# A minibinder at the surface of a Streptomyces carrier domain

The target was a carrier domain-containing protein from Streptomyces.

Target sequence: MAVDLAALEKKLLDWVVEWNEGEYDGELDAETDLFAAGVLDSMGFTGLIAYLEDEADIEFDYEHAEEAGAVSLRGLLAYCFPTAAAADA

Starting binder: SRREKRRLRRNMKELIKILRKYGPKSKVGQEPYREYLKAKAEVPELDEEQEELKEEIEELMAQN

Predicted structure:
Amino acid sequence: MAVDLAALEKKLLDWVVEWNEGEYDGELDAETDLFAAGVLDSMGFTGLIAYLEDEADIEFDYEHAEEAGAVSLRGLLAYCFPTAAAADA
Amino acid sequence: SRREKRRLRRNMKELIKILRKYGPKSKVGQEPYREYLKAKAEVPELDEEQEELKEEIEELMAQN
Repeated sequence: MAVDLAALEKKLLDWVVEWNEGEYDGELDAETDLFAAGVLDSMGFTGLIAYLEDEADIEFDYEHAEEAGAVSLRGLLAYCFPTAAAADA
Repeated sequence: SRREKRRLRRNMKELIKILRKYGPKSKVGQEPYREYLKAKAEVPELDEEQEELKEEIEELMAQN
């Protein structure tokens, strides 16, 4: 079964919106830097990753994510699914 | 304040999910646990729901 990255990206965005409970007052999309904009703290990031792992049935590699600069939803998905993301480009 | 209590409750519920998924010994939960402690320190009195959530977190942290 192929991963539908667009659908997954939408689900992650919805999760982040719900996490902020309507308190985020900027534009929020898949390109938003989630840490610089103050959208997620460590609790929110960990919760998002747990959701992603369950939704996509994967195990996230925390050790290398910081080095890769995966700071947006699009960047995070490219980190998790590099072959699939490259094919869709 | 009410905002601080609401954020603490959100953090407590999310921390419980994280601990159930990864376990209390996982490095994944370490920073979230510290964040929870910071948020709790800003709320001097917990309501009944928050006390129940706190007890669940303590039970999960005590597991091997």

All structures were computer models, and every effect on binding was predicted from them rather than measured.

## The first helix and the target's Trp19

The first mutant carried N11K, E14Q and E31D. On the binder's first helix, Asn11 had rested against target Met43, and Glu14 against Trp19, Met43 and Gly47. Glu31, on the second helix, had grazed target Ser42. The predicted interface was about as good as that of the starting design, which remained the incumbent. Gln14 kept the old contacts, while Lys11 and Arg10 formed salt bridges to target Asp41 and Glu21, respectively, with no evident net benefit.

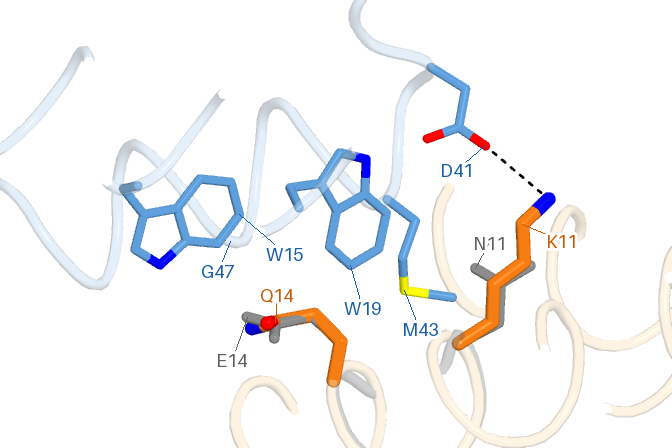
E14Q and N11K near target Trp19, Asp41 and Met43, with old side chains gray, new ones orange and target residues blue. The close-ups each come from a single predicted structure, whose polar contacts are dashed; a bond that most other predictions lack is treated as absent in the text.

N11Y and E14M replaced the same asparagine and glutamate flanking target Met43. Together they made the binder bind better in the prediction, and this mutant became the incumbent. Tyr11 lay against target Trp19 and Met43 and hydrogen-bonded to Asp41, Met14 additionally reached Trp15, and Arg10 paired with Glu21. Tyrosine's ring and hydroxyl plausibly suited a nonpolar patch with an acidic edge, although neither change was tested alone.

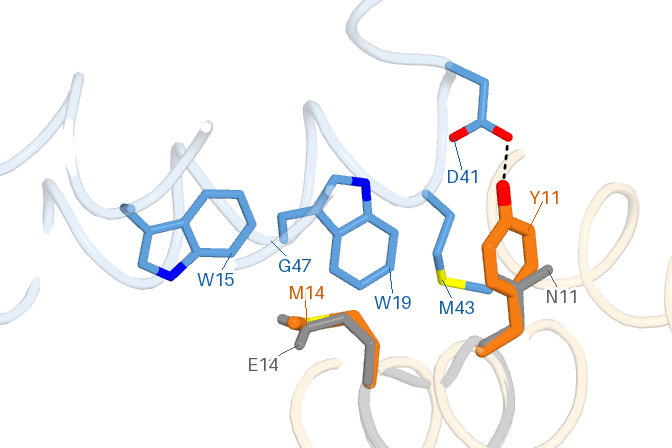
E14M and N11Y among target Trp15, Trp19, Asp41 and Met43.

R6N, R7Y and R10Y removed three first-helix arginines. Arg6 and Arg7 had only brushed target Glu23 and Asp41, whereas Arg10 had leaned on Trp19, hydrogen-bonded to its backbone and paired with Glu21. Introducing these changes gave far looser predicted binding. The mutant could not be placed reliably, so the loss of Arg10's bonds and of positive charge near an acidic surface was only a possible cause.

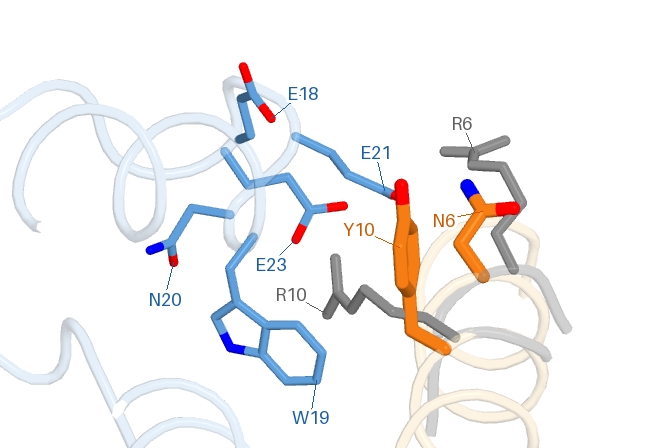
R10Y and R6N laid onto the incumbent's pose, near target Trp19, Glu21 and Glu23.

The next mutant combined R2M, M14E and E35L. Arg2 had made no lasting contact, Met14 had touched target Trp15, Trp19, Met43 and Gly47, and Glu35 on the second helix had pressed against target Asp41. Relative to the incumbent, the computed interaction was neither stronger nor weaker, and the changes were dropped. Glu14 retained methionine's partners, and Leu35 settled on target Ser42 and Met43. A gain at one site might have masked a loss at another.

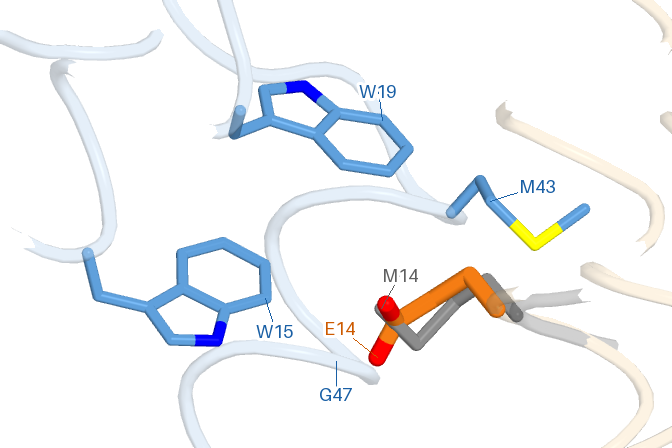
M14E beside target Trp15, Trp19, Met43 and Gly47.

## The rim, from the target's Tyr62 to Glu21

V28L and E35G altered the second helix, where Val28 had touched target Tyr62 and Glu35 had adjoined Asp41. The mutant was predicted to bind worse than the incumbent. Leu28 added packing and a backbone hydrogen bond to target Thr46, and binder Lys27 reached Tyr62, but Gly35 had no stable partner. Glycine offers no side chain and tends to destabilize helices, which may have outweighed the additions.

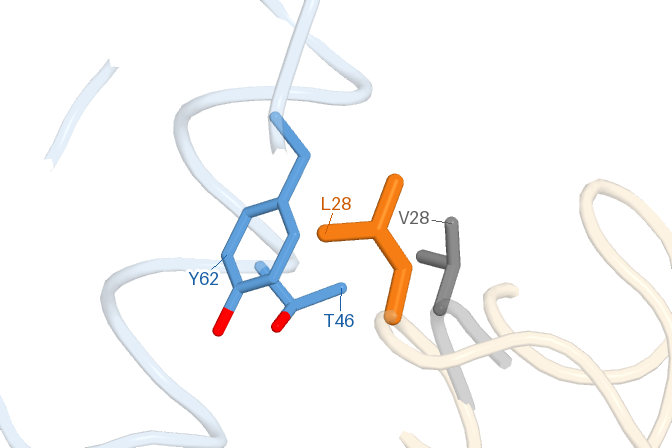
V28L with target Thr46 and Tyr62.

R6Y, Y11R and Y22L spanned the first helix. Arg6 had skimmed target Glu23, Tyr11 had engaged Trp19, Met43 and Asp41, and Tyr22 had covered Ala50 and hydrogen-bonded to Glu53. The modelled interface was far poorer than the incumbent's. Arg11 formed a salt bridge with target Asp41 but left Trp19, and Leu22 merely grazed Thr46. New contacts from Tyr6 to target Glu21, and from Glu35 to Ser42 and Met43, apparently could not replace those of the two lost tyrosines.

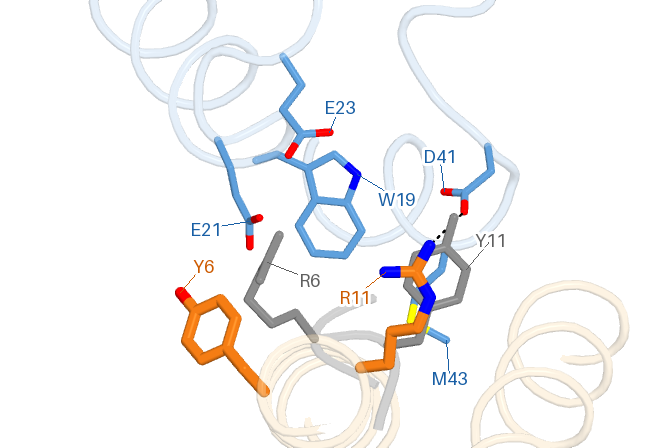
Y11R and R6Y near target Trp19, Glu21, Asp41 and Met43.

R3E, R10Y and M14A followed. Arg3 had lightly touched target Glu23, Arg10 had held Trp19 and Glu21, and Met14 had reached both Trp15 and Trp19. The changes made the binder a far worse predicted partner, and its pose shifted. Tyr10 still met target Trp19 and hydrogen-bonded to Glu21, but lacked the backbone bond and salt bridge. Ala14 fell short of both tryptophans, and Glu3 brought a like charge toward target Glu23. Any of these could have contributed.

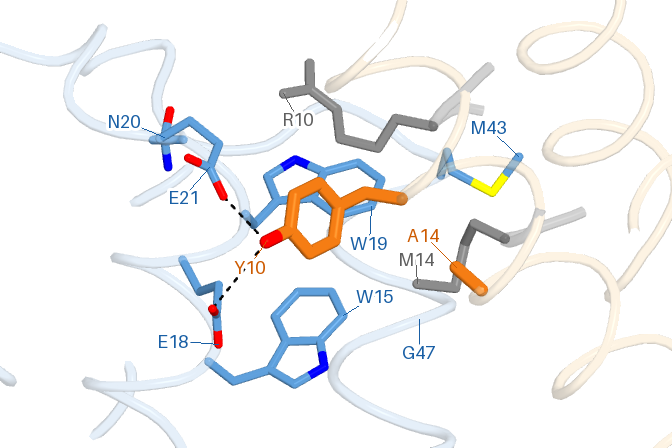
R10Y and M14A with target Trp15, Trp19, Glu21 and Met43.

## Around the target's Met43 and Thr46

M14L, P32Q and E35H came together. Met14 had bridged the target's tryptophans and Met43, Pro32 had sat on Met43 and Thr46, and Glu35 had abutted Asp41. With these changes, the expected binding was much looser. Leu14 lost target Trp15, Gln32 kept proline's partners and hydrogen-bonded to the Met43 backbone, and His35 met Ser42 and Met43. The contacts hardly explained so large a loss; proline's rigid shape may have mattered.

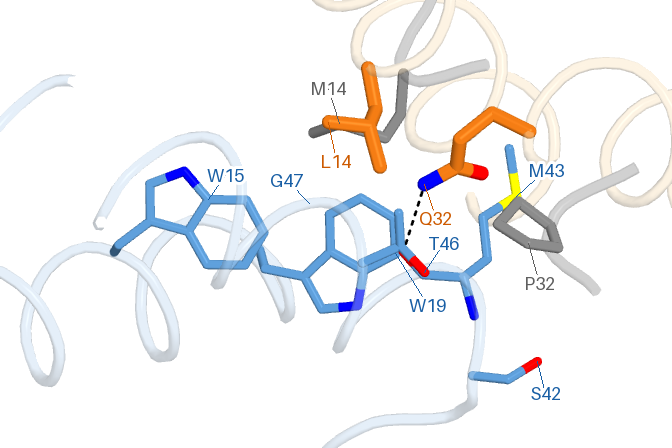
M14L and P32Q near target Trp15, Trp19, Met43 and Thr46.

R6Y, L15F and Y36F replaced an arginine at the fringe of target Glu23, a leucine resting on Met43 and a tyrosine just grazing it. The predicted interaction was about as strong as that of the incumbent, which was retained. Phe15 and Phe36 behaved like their predecessors, Tyr6 found no regular partner, and binder Tyr11 added packing against target Asp41. Position 15 seemed to tolerate extra nonpolar bulk.

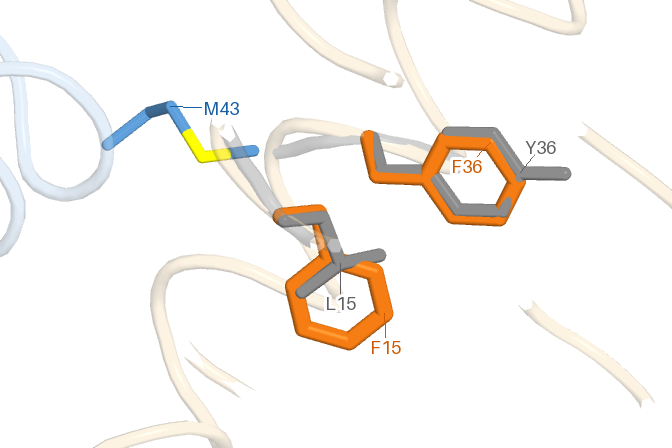
L15F and Y36F around target Met43.

E31F, E35T and Y36W all lay on the second helix. Glu31 and Tyr36 had made glancing contact with target Ser42 and Met43, respectively, and Glu35 had faced Asp41. Relative to the incumbent, this mutant was expected to bind far worse. In a shifted pose, Phe31 reached target Tyr62, Thr35 hydrogen-bonded to Thr46, and Trp36 made no lasting contact. Binder Arg7 took over Arg10's hold on target Trp19, and Tyr11 lost its bond to Asp41. The new contacts perhaps came at the expense of the first helix's fit.

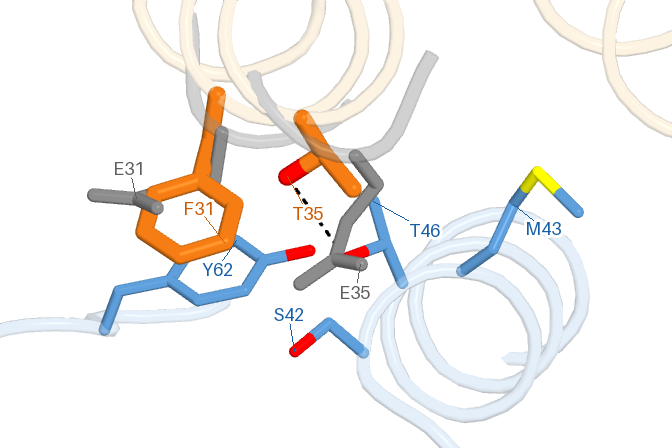
E35T and E31F near target Ser42, Met43, Thr46 and Tyr62, with the old binder laid onto the new pose.

R2M, K5S and E35L changed two first-helix residues without stable contacts and the glutamate beside target Asp41. The predicted interface was better than the incumbent's, and all three changes were carried forward. Leu35 fitted against target Asp41, Ser42 and Met43, while Met2 and Ser5 stayed out of contact. Trading charge repulsion for packing was the likeliest reason. However, R2M and E35L had earlier brought no gain alongside M14E, so Met14 or Ser5 may also have helped.

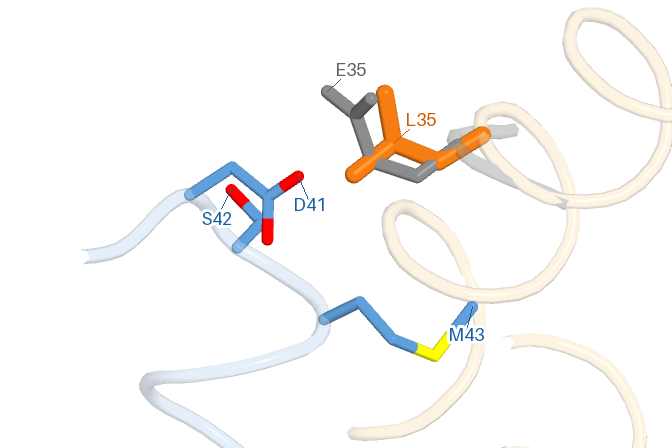
E35L beside target Asp41, Ser42 and Met43.

R10M and P32Y replaced the arginine bonded to the backbone of target Trp19 and the proline on Met43 and Thr46. By prediction, the pair made the binder bind far worse than the new incumbent. No dependable pose emerged. Methionine's side chain cannot donate arginine's hydrogen bond, and tyrosine may have been too large for proline's place, but the effects could not be separated.

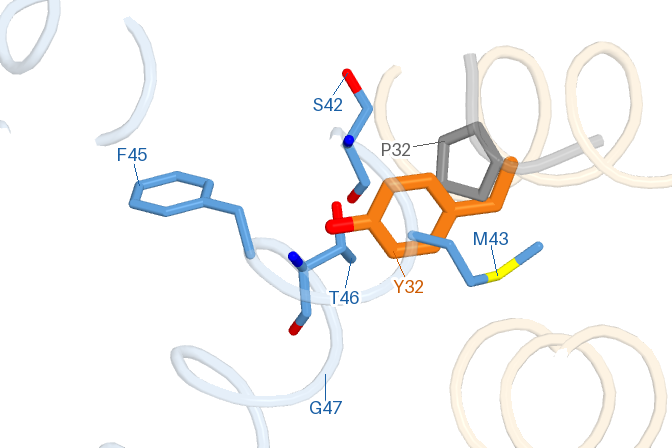
P32Y laid onto the incumbent's pose, near target Ser42, Met43 and Thr46.

## The target's tryptophans and the neighboring helix

K13R and M14E changed a lysine with no regular partner and the methionine lying across target Trp15, Trp19, Met43 and Gly47. Their introduction left predicted binding steady, and the incumbent stayed. Arg13 remained unengaged, and Glu14 touched the same residues as methionine, presumably through its methylene groups. Reach therefore seemed more important here than a wholly nonpolar side chain, which also pointed to Tyr11 as the main source of their earlier joint gain.

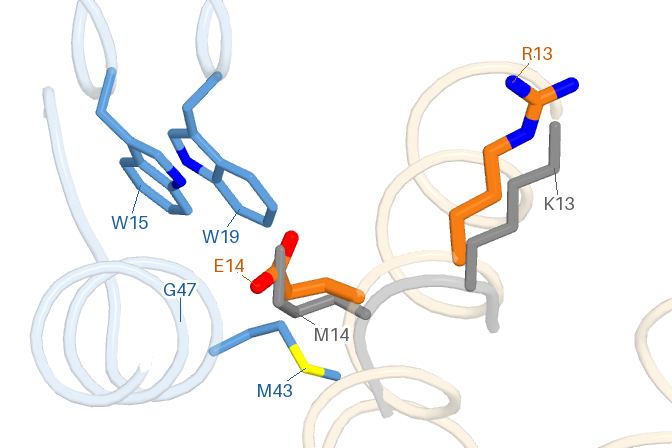
M14E and K13R with target Trp15, Trp19, Met43 and Gly47.

E4N and P32A paired a change away from the interface with removal of the ring that had covered target Met43 and Thr46. Relative to the incumbent, the computed interaction was far weaker. Ala32 touched only Met43, while binder Leu15 lost target Met43 and Leu35 lost Asp41. Since Asn4 made no stable contact either, proline's loss was the more probable cause; its ring may have both filled the site and positioned nearby side chains.

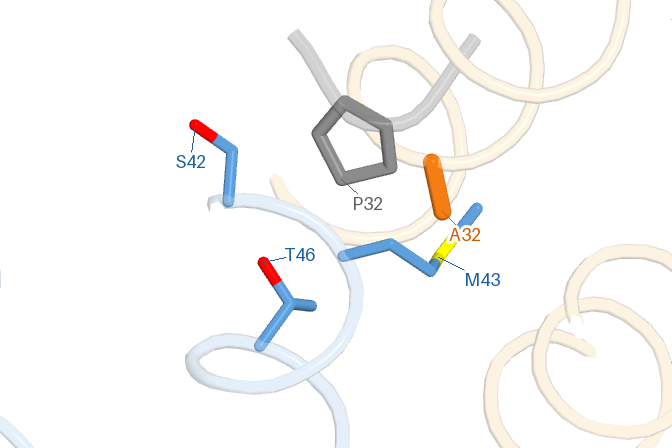
P32A beside target Ser42, Met43 and Thr46.

M14E, P32A and E51R involved all three helices. Met14 had lain on the target's tryptophans and Pro32 on Met43 and Thr46, while Glu51 had no steady partner. The mutant was predicted to bind much worse than the incumbent, and its placement was uncertain. Because M14E had been tolerated before, suspicion fell again on P32A, without clearing E51R.

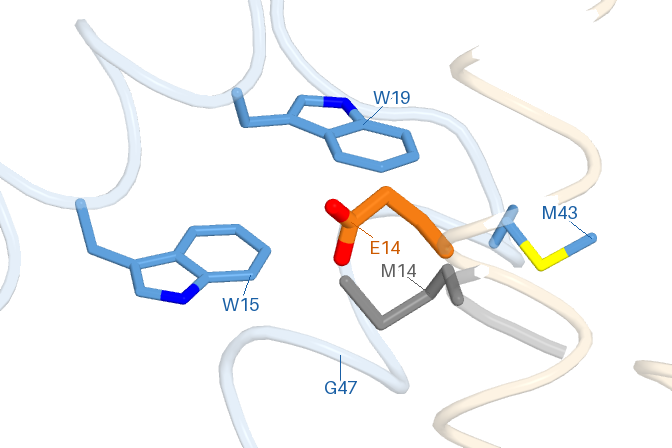
M14E laid onto the incumbent's pose, near target Trp15, Trp19, Met43 and Gly47.

## Between the target's Trp19 and Asp41

Y11R, L15M and Y36F surrounded target Met43. Tyr11 had touched it along with Trp19 and Asp41, Leu15 had rested on it, and Tyr36 had brushed it. The modelled interface was worse than the incumbent's. Met15 and Phe36 preserved the old contacts, whereas Arg11 again paired with target Asp41 and gave up Trp19. A salt bridge appeared to be an inadequate substitute for aromatic packing.

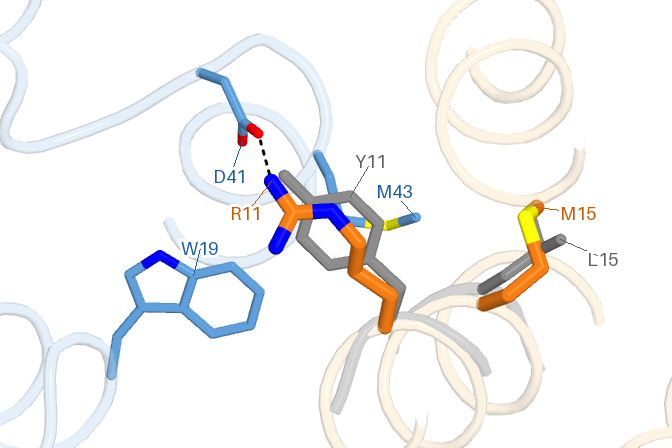
Y11R and L15M near target Trp19, Asp41 and Met43.

Y11I and M14L put branched side chains where tyrosine had linked target Trp19, Met43 and Asp41, and methionine had reached the tryptophans. These changes made the binder bind far worse in the model. Leu14 kept methionine's partners this time, but Ile11 held only target Met43, and binder Leu15 lost contact with that residue. Isoleucine was probably too short to span the site, and it offered Asp41 no hydroxyl.

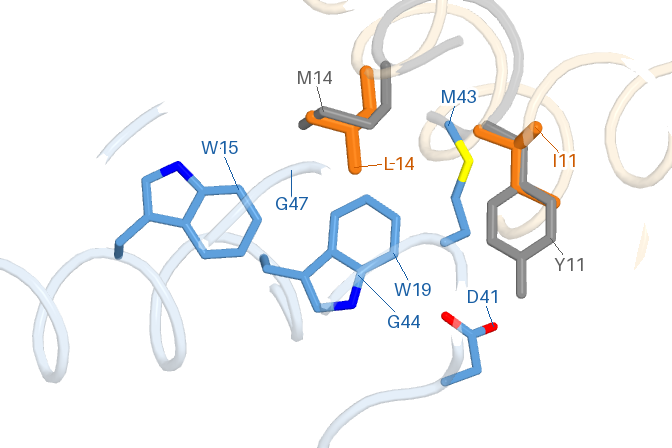
M14L and Y11I among target Trp15, Trp19, Asp41 and Met43.

Y11F and E31R removed the hydroxyl bonded to target Asp41 and reversed a charge at the edge of Ser42. Introducing both led to far looser predicted binding, with no trustworthy pose to inspect. The result suggested that a ring alone was insufficient at position 11, although Arg31 could also have been responsible.

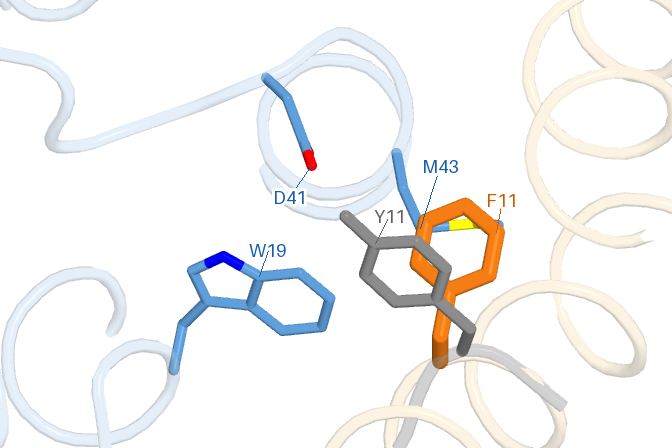
Y11F laid onto the incumbent's pose, near target Trp19, Asp41 and Met43.

## The interface as a whole

The best design carried R2M, K5S, N11Y, E14M and E35L. It was predicted to bind better than the starting binder, and its interface was modelled with moderate confidence.

Final binder: SMRESRRLRRYMKMLIKILRKYGPKSKVGQEPYRLYLKAKAEVPELDEEQEELKEEIEELMAQN

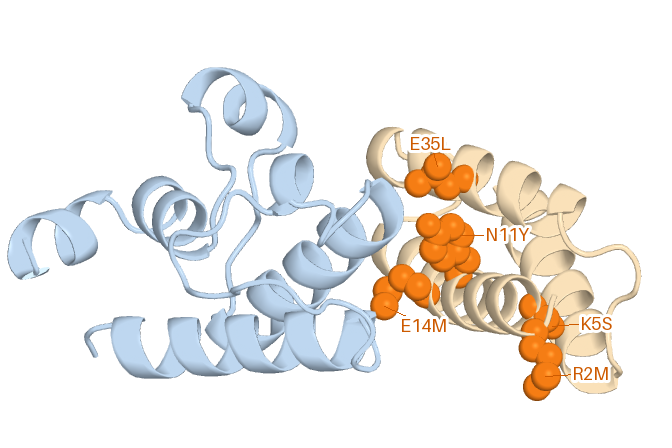
The final complex, with the target pale blue, the binder pale orange and side chains that differ from the start as orange spheres.

The predictions favored a binder that covered the target's Trp19 and Met43 and made hydrogen bonds at the edges of that patch. Three binder residues appeared to carry the interface, though all were changed only in combination with others. Arg10 supplied a long donor for the Trp19 backbone, Tyr11 a ring for Trp19 and Met43 with a hydroxyl for Asp41, and Pro32 a compact, rigid surface for Met43 and Thr46.

Around these, the models favored a long, unbranched side chain at binder position 14, accepted leucine or phenylalanine at 15, and leaned toward leucine over an acid at 35, beside target Asp41. Farther along, Val28 met target Tyr62, and Tyr22 met Ala50 and Glu53. Ile18 on target Thr46, and Lys21 paired with Glu53 and Asp54, were never varied.

The predictions argued against replacing the binder's Arg10, Tyr11 or Pro32 and, less directly, against alanine at 14, leucine at 22 or glycine at 35. Added salt bridges and peripheral contacts did not rescue predicted binding when the central fit was disturbed.